# Antibody recognition of a helical face of ClpS

The target was the ATP-dependent Clp protease adapter protein ClpS from Pseudomonadota: MTDERERDWPGSDYLVAPSKPELKQPPKYRVIMLNDDYTPMEFVVEVLEKLFDMGRERATRTMLQVHTEGSALCGIFTYEIAEAKVEQVNSYAQHHGHPLQCTMEQE

The starting binder was an antibody Fv: VH: QVQLVQSGAEVKKPGSSVKVSCKASGGSISKAPINWVRQAPGQGLEWMGGIFLLLDAINYAQKFQGRVTITADKSTSTAYMELSSLRSEDTAVYYCARGVDWPGGTFRSMGVWGQGTTVTVSS VL: QSVLTQPPSASGTPGQRVTISCSGSSSNIGKEIVNWYQQLPGTAPKLLIYDDDIRPSGVPDRFSGSKSGTSASLAISGLQSEDEADYYCAAWDNSLDAAVFGGGIKLTVL

Co-folded model of the target and the binder:
Amino acid sequence: MTDERERDWPGSDYLVAPSKPELKQPPKYRVIMLNDDYTPMEFVVEVLEKLFDMGRERATRTMLQVHTEGSALCGIFTYEIAEAKVEQVNSYAQHHGHPLQCTMEQE
Amino acid sequence: QVQLVQSGAEVKKPGSSVKVSCKASGGSISKAPINWVRQAPGQGLEWMGGIFLLLDAINYAQKFQGRVTITADKSTSTAYMELSSLRSEDTAVYYCARGVDWPGGTFRSMGVWGQGTTVTVSS
Amino acid sequence: QSVLTQPPSASGTPGQRVTISCSGSSSNIGKEIVNWYQQLPGTAPKLLIYDDDIRPSGVPDRFSGSKSGTSASLAISGLQSEDEADYYCAAWDNSLDAAVFGGGIKLTVL
Repeated sequence: MTDERERDWPGSDYLVAPSKPELKQPPKYRVIMLNDDYTPMEFVVEVLEKLFDMGRERATRTMLQVHTEGSALCGIFTYEIAEAKVEQVNSYAQHHGHPLQCTMEQE
Repeated sequence: QVQLVQSGAEVKKPGSSVKVSCKASGGSISKAPINWVRQAPGQGLEWMGGIFLLLDAINYAQKFQGRVTITADKSTSTAYMELSSLRSEDTAVYYCARGVDWPGGTFRSMGVWGQGTTVTVSS
Repeated sequence: QSVLTQPPSASGTPGQRVTISCSGSSSNIGKEIVNWYQQLPGTAPKLLIYDDDIRPSGVPDRFSGSKSGTSASLAISGLQSEDEADYYCAAWDNSLDAAVFGGGIKLTVL
């Protein structure tokens, strides 16, 4: 049994019985920054501003959340963008001699 | 639960200064920001500045730069705002406000407010 | 002139859903968190929403916040007479290096 999707189904001369459209959203991923005892707070704020396009206040709050809770959400993205963000943070931190890391998890 | 108690109402002459105190109980003034916000009669909220001792940060709104001084005393858990060169348009209720308990605060997330201090500037 | 723009007033009837808007820019709402404050007549402001959409303990779940681009919204469902108050949006502004408030919106419950 089939349902008609929310959009017209193109390119067919034969009729198919409509079904309710199944809502399909691409899965989203949370990018999570992890606390460590060595990365300076100023560097964490800079990473959040530059790599996550946060303003100073949002970056400062996210940094304090990492410090006090052990981790914080930096953003929600599609898989490919989340993966790129994790790599950008980890590479940028490594380049500057800091152990700072992000991970990702499906929302 | 943190509470903020402010000093009492003041009547001041133009050209003088006022210093408003804000005493915190039930929590530290050093681990969350303390902000100062004023409200002139019939008007909206206006941020004046704030202090976040944990980050060694003091910020002032440009409008008040040079006239406002914000300080804090950890030993008495008291923050202060002093406004100098007072004018009649400085007549307002002055509030102190502390950042939210969780997560650690920013200058804008004001979860606890003092009762307000009315400052009247008149000739 | 407020840096954040709110309509000066709004109204609704009990049980209605009302949405209160706040318009900013890329220097504030576009890159910063948005907070909402409720001010009942004759009282200090009260934090209603922080981090764009989080309710502090004690705020009813009929209040909700959202943000899109450089604009934010506060929605109040199941409107009640005690919701009659002034409502302010607030954010940090990175050009001014300051917290900024909207001009406030007076909500009347008819």

All structures and outcomes here were computed rather than measured, and real binding may differ. Numbering runs sequentially along each chain; binder residues carry VH or VL, and unprefixed residues belong to ClpS.

The site combined a short loop, D53 to G55, with neighbouring helices. VL met the loop and the charged run of R56, E57, R58 and R61. VH shared E57 and R61 and reached on to L64 and E69. M41 and E42 lay on an adjoining helix.

## The loop and the helix beside it

Round 1 made VL K31V, replacing a lysine that formed a salt bridge with D53 and a backbone hydrogen bond with G55. The variant was a far poorer predicted binder than the start, which remained the current lead. It had no reliable pose. Valine could not pair with D53, and its branching may also have disturbed the backbone.

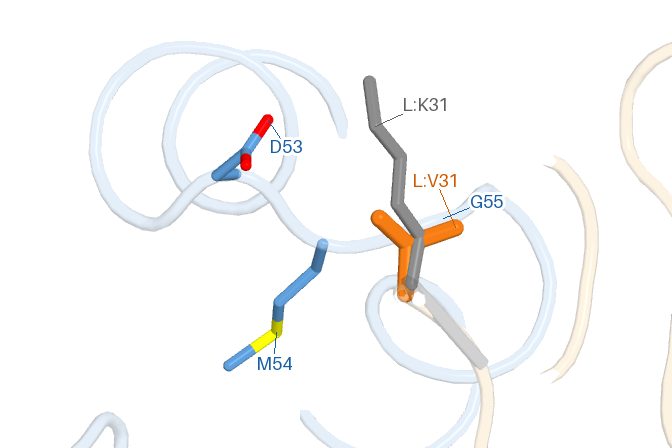
VL K31V is overlaid on the earlier pose near D53, M54 and G55, with the old side chain gray, the new one orange and target residues blue. The close-ups each come from a single predicted structure, whose polar contacts are dashed; a bond that most other predictions lack is treated as absent in the text.

Round 2 combined VH G104S with VL E32R/N94E. The glycine had no steady contact, the glutamate hydrogen-bonded to the backbone of R56, E57 and R58, and the asparagine to that of R56. The combination came out behind in the prediction, with its placement uncertain. A helix's first turn exposes NH groups that suit a carboxylate, making the arginine a plausible but unproven culprit.

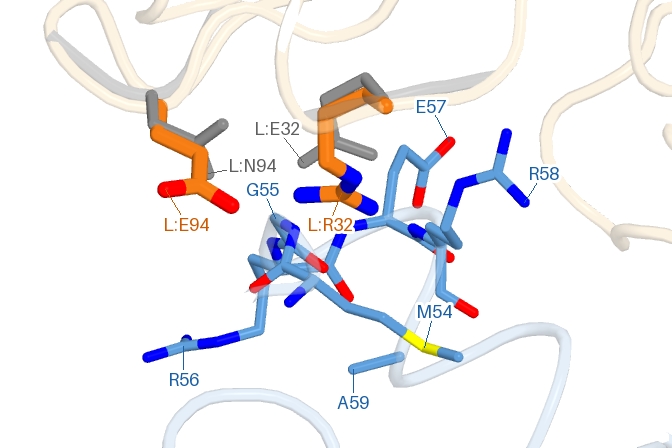
VL E32R/N94E is overlaid on the earlier pose beside M54 through A59.

In round 3, VH P103A replaced a proline that only grazed Q65 and E69. Predicted binding was essentially unchanged, and the mutation was not kept. Alanine brushed T68, while VH R108 lost its backbone hydrogen bond to E57. The proline apparently contributed little in this pose.

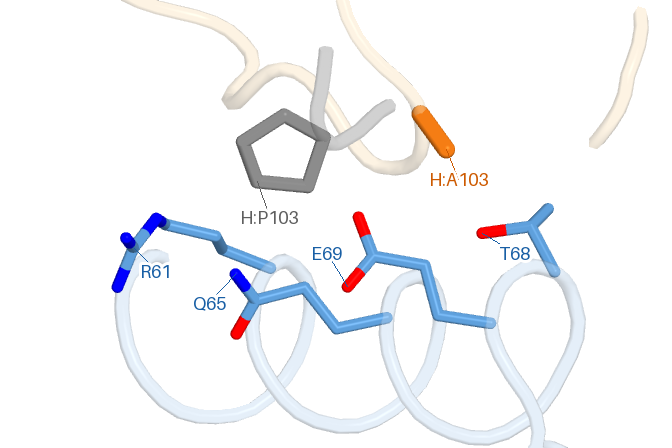
VH P103A is shown with R61, Q65, T68 and E69.

Round 4 tested VL E32Y alone, changing the glutamate that capped the helix and lay against G55 and E57. This fell far behind the current lead in the prediction, and no dependable pose emerged. An aromatic ring with one hydroxyl probably could not replace a compact carboxylate accepting several backbone hydrogen bonds.

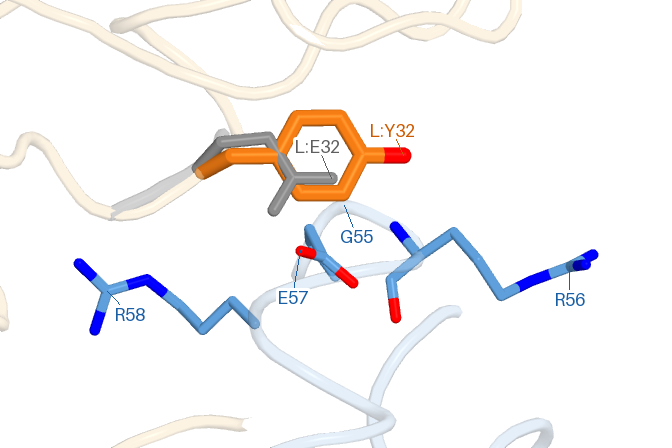
VL E32Y is overlaid on the earlier pose beside G55 through R58.

## Around R56, E57 and R58

Round 5 introduced VL D52Q/N94S, where the aspartate had paired with R58 and the asparagine had bonded to the R56 backbone. The result was a better predicted binder and became the current lead. Neither new residue held a steady contact, but the pose shifted. VH L54 and VH L55 reached M41, VH W102 replaced VH F52 against L64, and VH R108 lost its salt bridge to E57. The added nonpolar packing may have outweighed the polar losses.

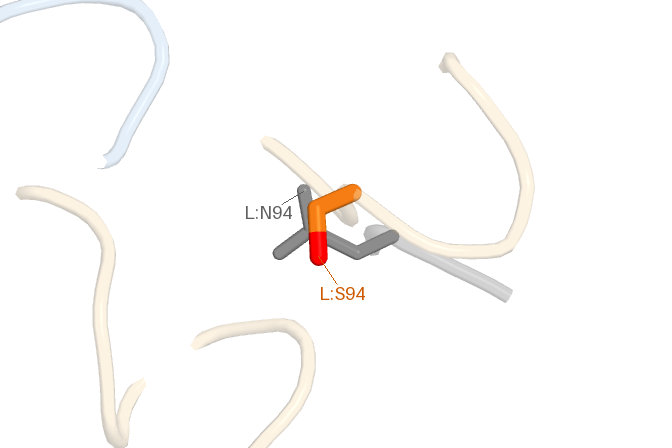
VL N94S is shown with the old binder overlaid on the new pose and no target residue close enough to draw.

Round 6 made VL K31N/W92E, altering the lysine paired with D53 and a tryptophan now resting on R56. Predicted binding was far poorer, and the binder could not be placed reliably. Losing the salt bridge, the broad aromatic surface or both could have been responsible.

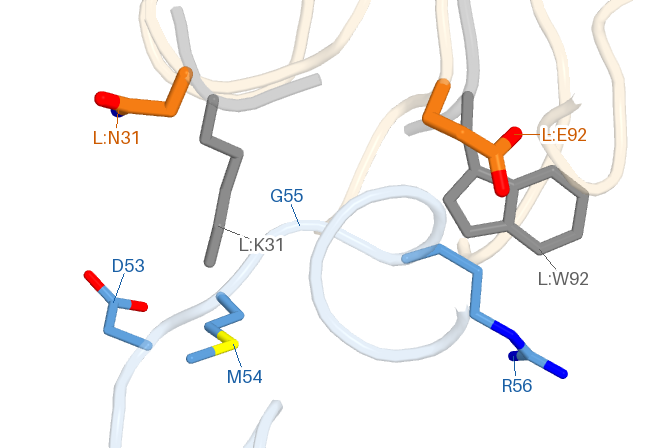
VL K31N/W92E is overlaid on the earlier pose near D53 through R56.

Round 7 joined VH R108T to the reversions VL Q52D/S94N. The arginine had made a backbone hydrogen bond to E57 but sat near the like-charged R56; neither VL residue had a steady partner. This design came out far ahead in the prediction and became the current lead.

Threonine hydrogen-bonded to E57 through both backbone and side chain, and the VL contacts with R58 and R56 returned. The pose shifted again, bringing VH W102 against H67 and T68, and VH P103 against L64. Only VH R108T now separated the design from the start, so it accounted for the gain over that sequence, probably by engaging E57 without repelling R56.

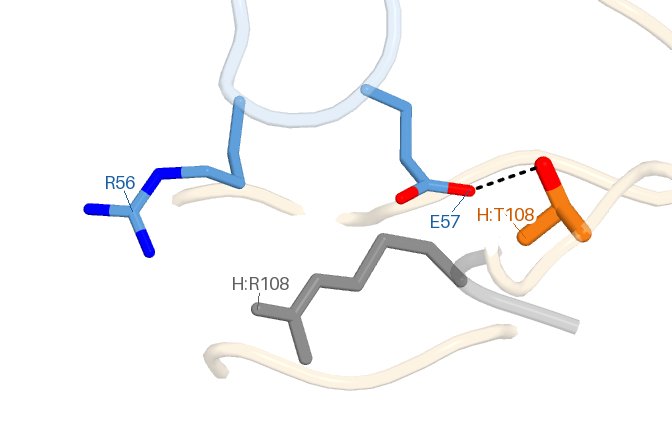
VH R108T is shown beside R56 and E57.

## The VH loops along the helices

In round 8, VH G104S changed a glycine that lightly touched R61. The variant was a poorer predicted binder than the current lead. Serine found no steady partner, while VH P103 left L64 and VH L54 left M41. Glycine may have allowed a loop shape that supported those contacts.

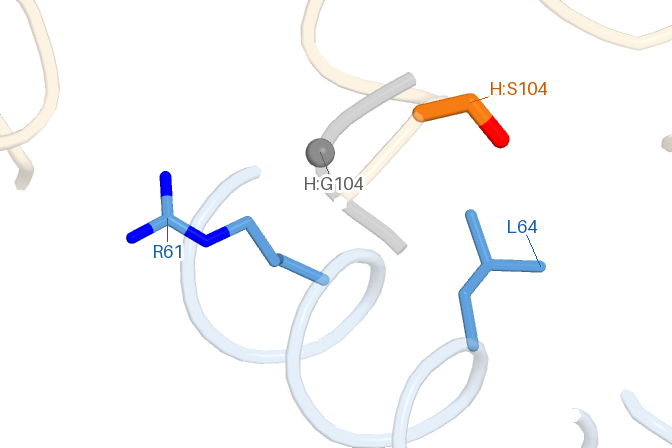
VH G104S is shown with R61 and L64.

Round 9, VH T108S, removed a methyl group from the threonine bonded to E57. It came out behind in the prediction. Serine kept both hydrogen bonds, so the direct contacts did not explain the result. Packing was lost elsewhere, including VH T106 on T60, suggesting that the methyl helped position the loop.

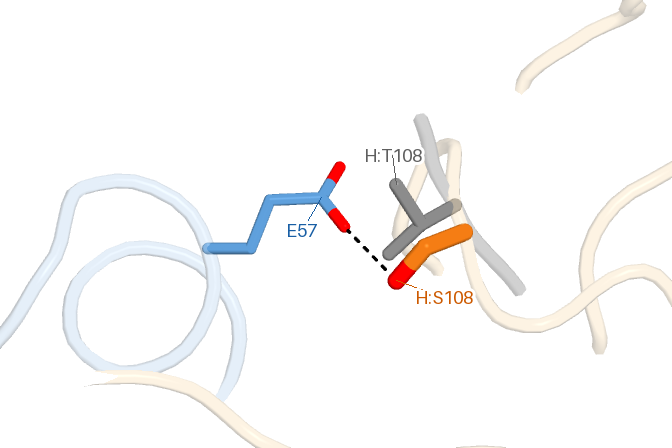
VH T108S is shown beside E57.

Round 10 made VH L55N at a leucine lying against E42. The outcome was a far poorer predicted binder. Asparagine only skimmed T60 and M63, VH W102 lost H67, and VH P103 lost L64 and Q65. A polar amide was probably a poor substitute for leucine's nonpolar surface, with effects that spread to the neighbouring loop.

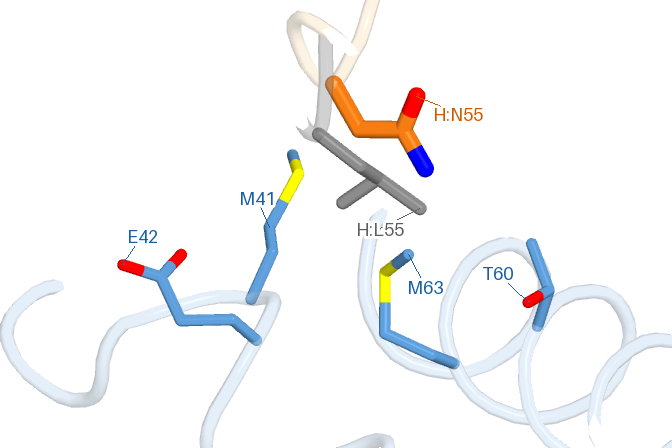
VH L55N is shown with M41, E42, T60 and M63.

## Charged partners from E42 to R61

Round 11 combined VH F107H with VL E32K/D51W. The phenylalanine had contacted E57 through packing and a backbone hydrogen bond, the glutamate had capped the helix, and the aspartate had paired with R61. In the prediction the variant trailed far behind, without a trustworthy pose. Removing two well-matched acids was a likely cause, though no mutation was isolated.

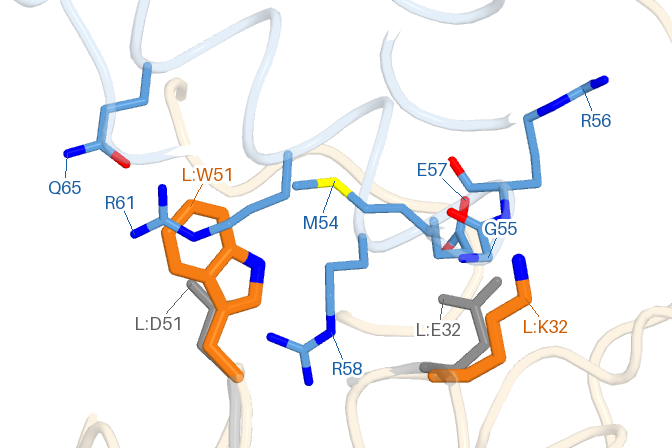
VL E32K/D51W is overlaid on the earlier pose near M54 through R58, R61 and Q65.

Round 12 tried VH A57R at an alanine with no steady target contact. A better predicted binder resulted and became the current lead. Arginine formed salt bridges with E42 and E57, hydrogen-bonded to T60 and lay against R56, while VH L55 gained M41 and M63. Reaching both acids apparently outweighed the nearby positive charge of R56 and the loss of hydrogen bonds from VH T106 and VH T108 to E57.

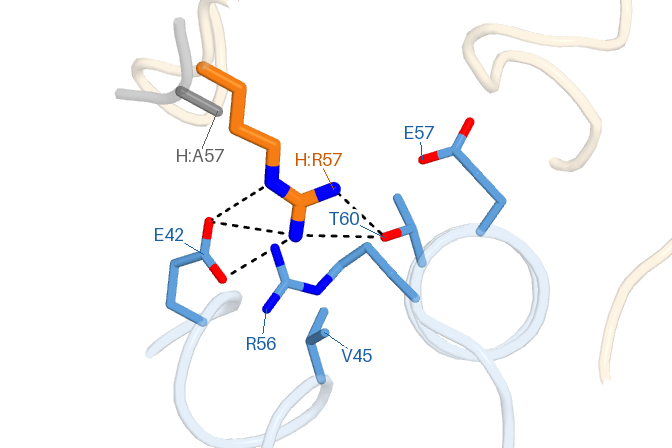
VH A57R is shown among E42, V45, R56, E57 and T60.

Round 13 paired VH R57V with VL K31M/D52E. The arginine had bridged E42 and E57, the lysine had paired with D53, and the aspartate with R58. Together the mutations came out behind in the prediction. Valine made no steady contact, methionine kept the G55 contacts but lost D53, and glutamate preserved the R58 pairing. The missing salt bridges were the likely cost, although the binder could evidently dock in the model without the one to D53.

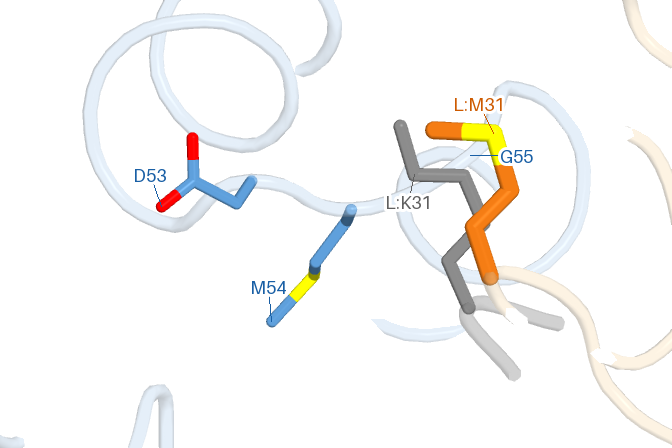
VL K31M is shown beside D53, M54 and G55.

Round 14 made VL E32K/D51Y/N94W, changing the helix cap, the partner of R61 and the asparagine that touched G55 and R56. This was a far poorer predicted binder than the current lead, and its pose was unresolved. Charge reversal and two bulky rings probably fitted badly on this polar surface, but their effects could not be separated.

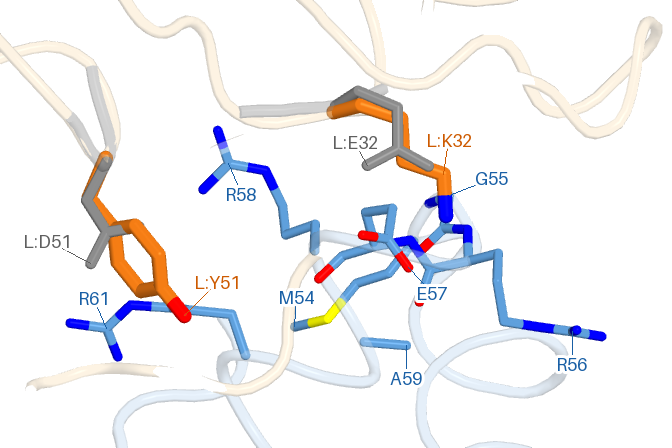
VL E32K/D51Y is overlaid on the earlier pose near M54 through A59 and R61.

## The helix face around R61

In round 15, VH P103H replaced a proline now nestled against R61, L64 and Q65. The prediction put it behind the current lead. Histidine merely grazed R61 and E69, and VH W102 lost L64 and H67. Unlike in round 3, the proline had packing to lose, and the larger, polar ring presumably could not reproduce it.

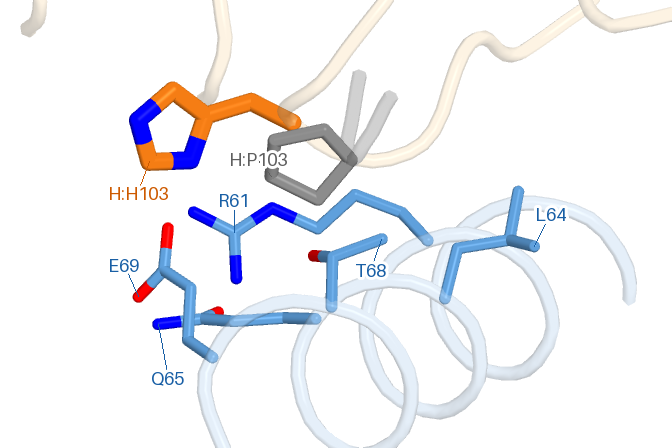
VH P103H is shown with R61, L64, Q65, T68 and E69.

Round 16 combined VH T106D with VL D51F. The threonine had rested on E57, T60 and R61, and the aspartate had formed a salt bridge with R61. The pair came out far behind in the prediction. VH D106 kept only E57, VL F51 touched R61 without pairing its charge, and VH R57 lost E42. Placing an acid beside E57 and removing one from R61 may both have contributed.

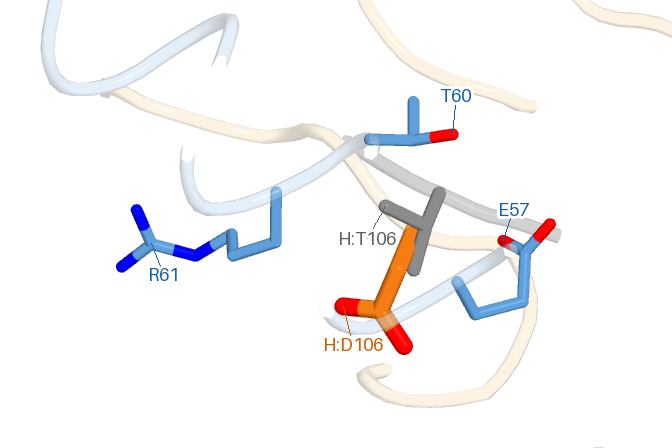
VH T106D is shown beside E57, T60 and R61.

## The whole interface

The best design came from round 12. It carried VH A57R/R108T and was a far better predicted binder than the start: VH: QVQLVQSGAEVKKPGSSVKVSCKASGGSISKAPINWVRQAPGQGLEWMGGIFLLLDRINYAQKFQGRVTITADKSTSTAYMELSSLRSEDTAVYYCARGVDWPGGTFTSMGVWGQGTTVTVSS VL: QSVLTQPPSASGTPGQRVTISCSGSSSNIGKEIVNWYQQLPGTAPKLLIYDDDIRPSGVPDRFSGSKSGTSASLAISGLQSEDEADYYCAAWDNSLDAAVFGGGIKLTVL

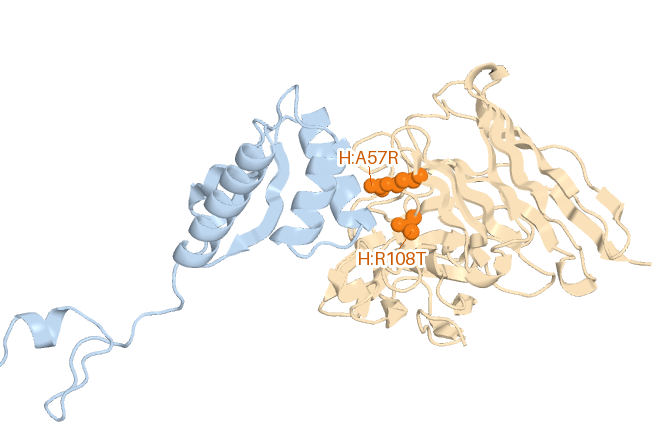
The final complex is shown with ClpS pale blue, the binder pale orange and the side chains of VH A57R/R108T as orange spheres.

On the VL side, the predictions favored a precise polar fit: VL E32 capping the helix at R56 to R58, VL K31 facing D53, and acids at VL positions 51 and 52 facing R61 and R58. Those two acids were changed only in combinations, and one pose did well without the R58 pairing.

On the VH side, they favored a long cation at position 57 to reach E42 and E57, and nonpolar packing from VH L54, VH L55, VH W102 and VH P103 across M41, M63 and L64. Glycine was preferred at VH position 104, and threonine over arginine or serine at VH position 108, though neither held a steady contact in the final complex. They disfavored aromatic or basic replacements for the helix cap, valine at VL position 31, a polar amide at VH position 55 and histidine in place of the packed proline.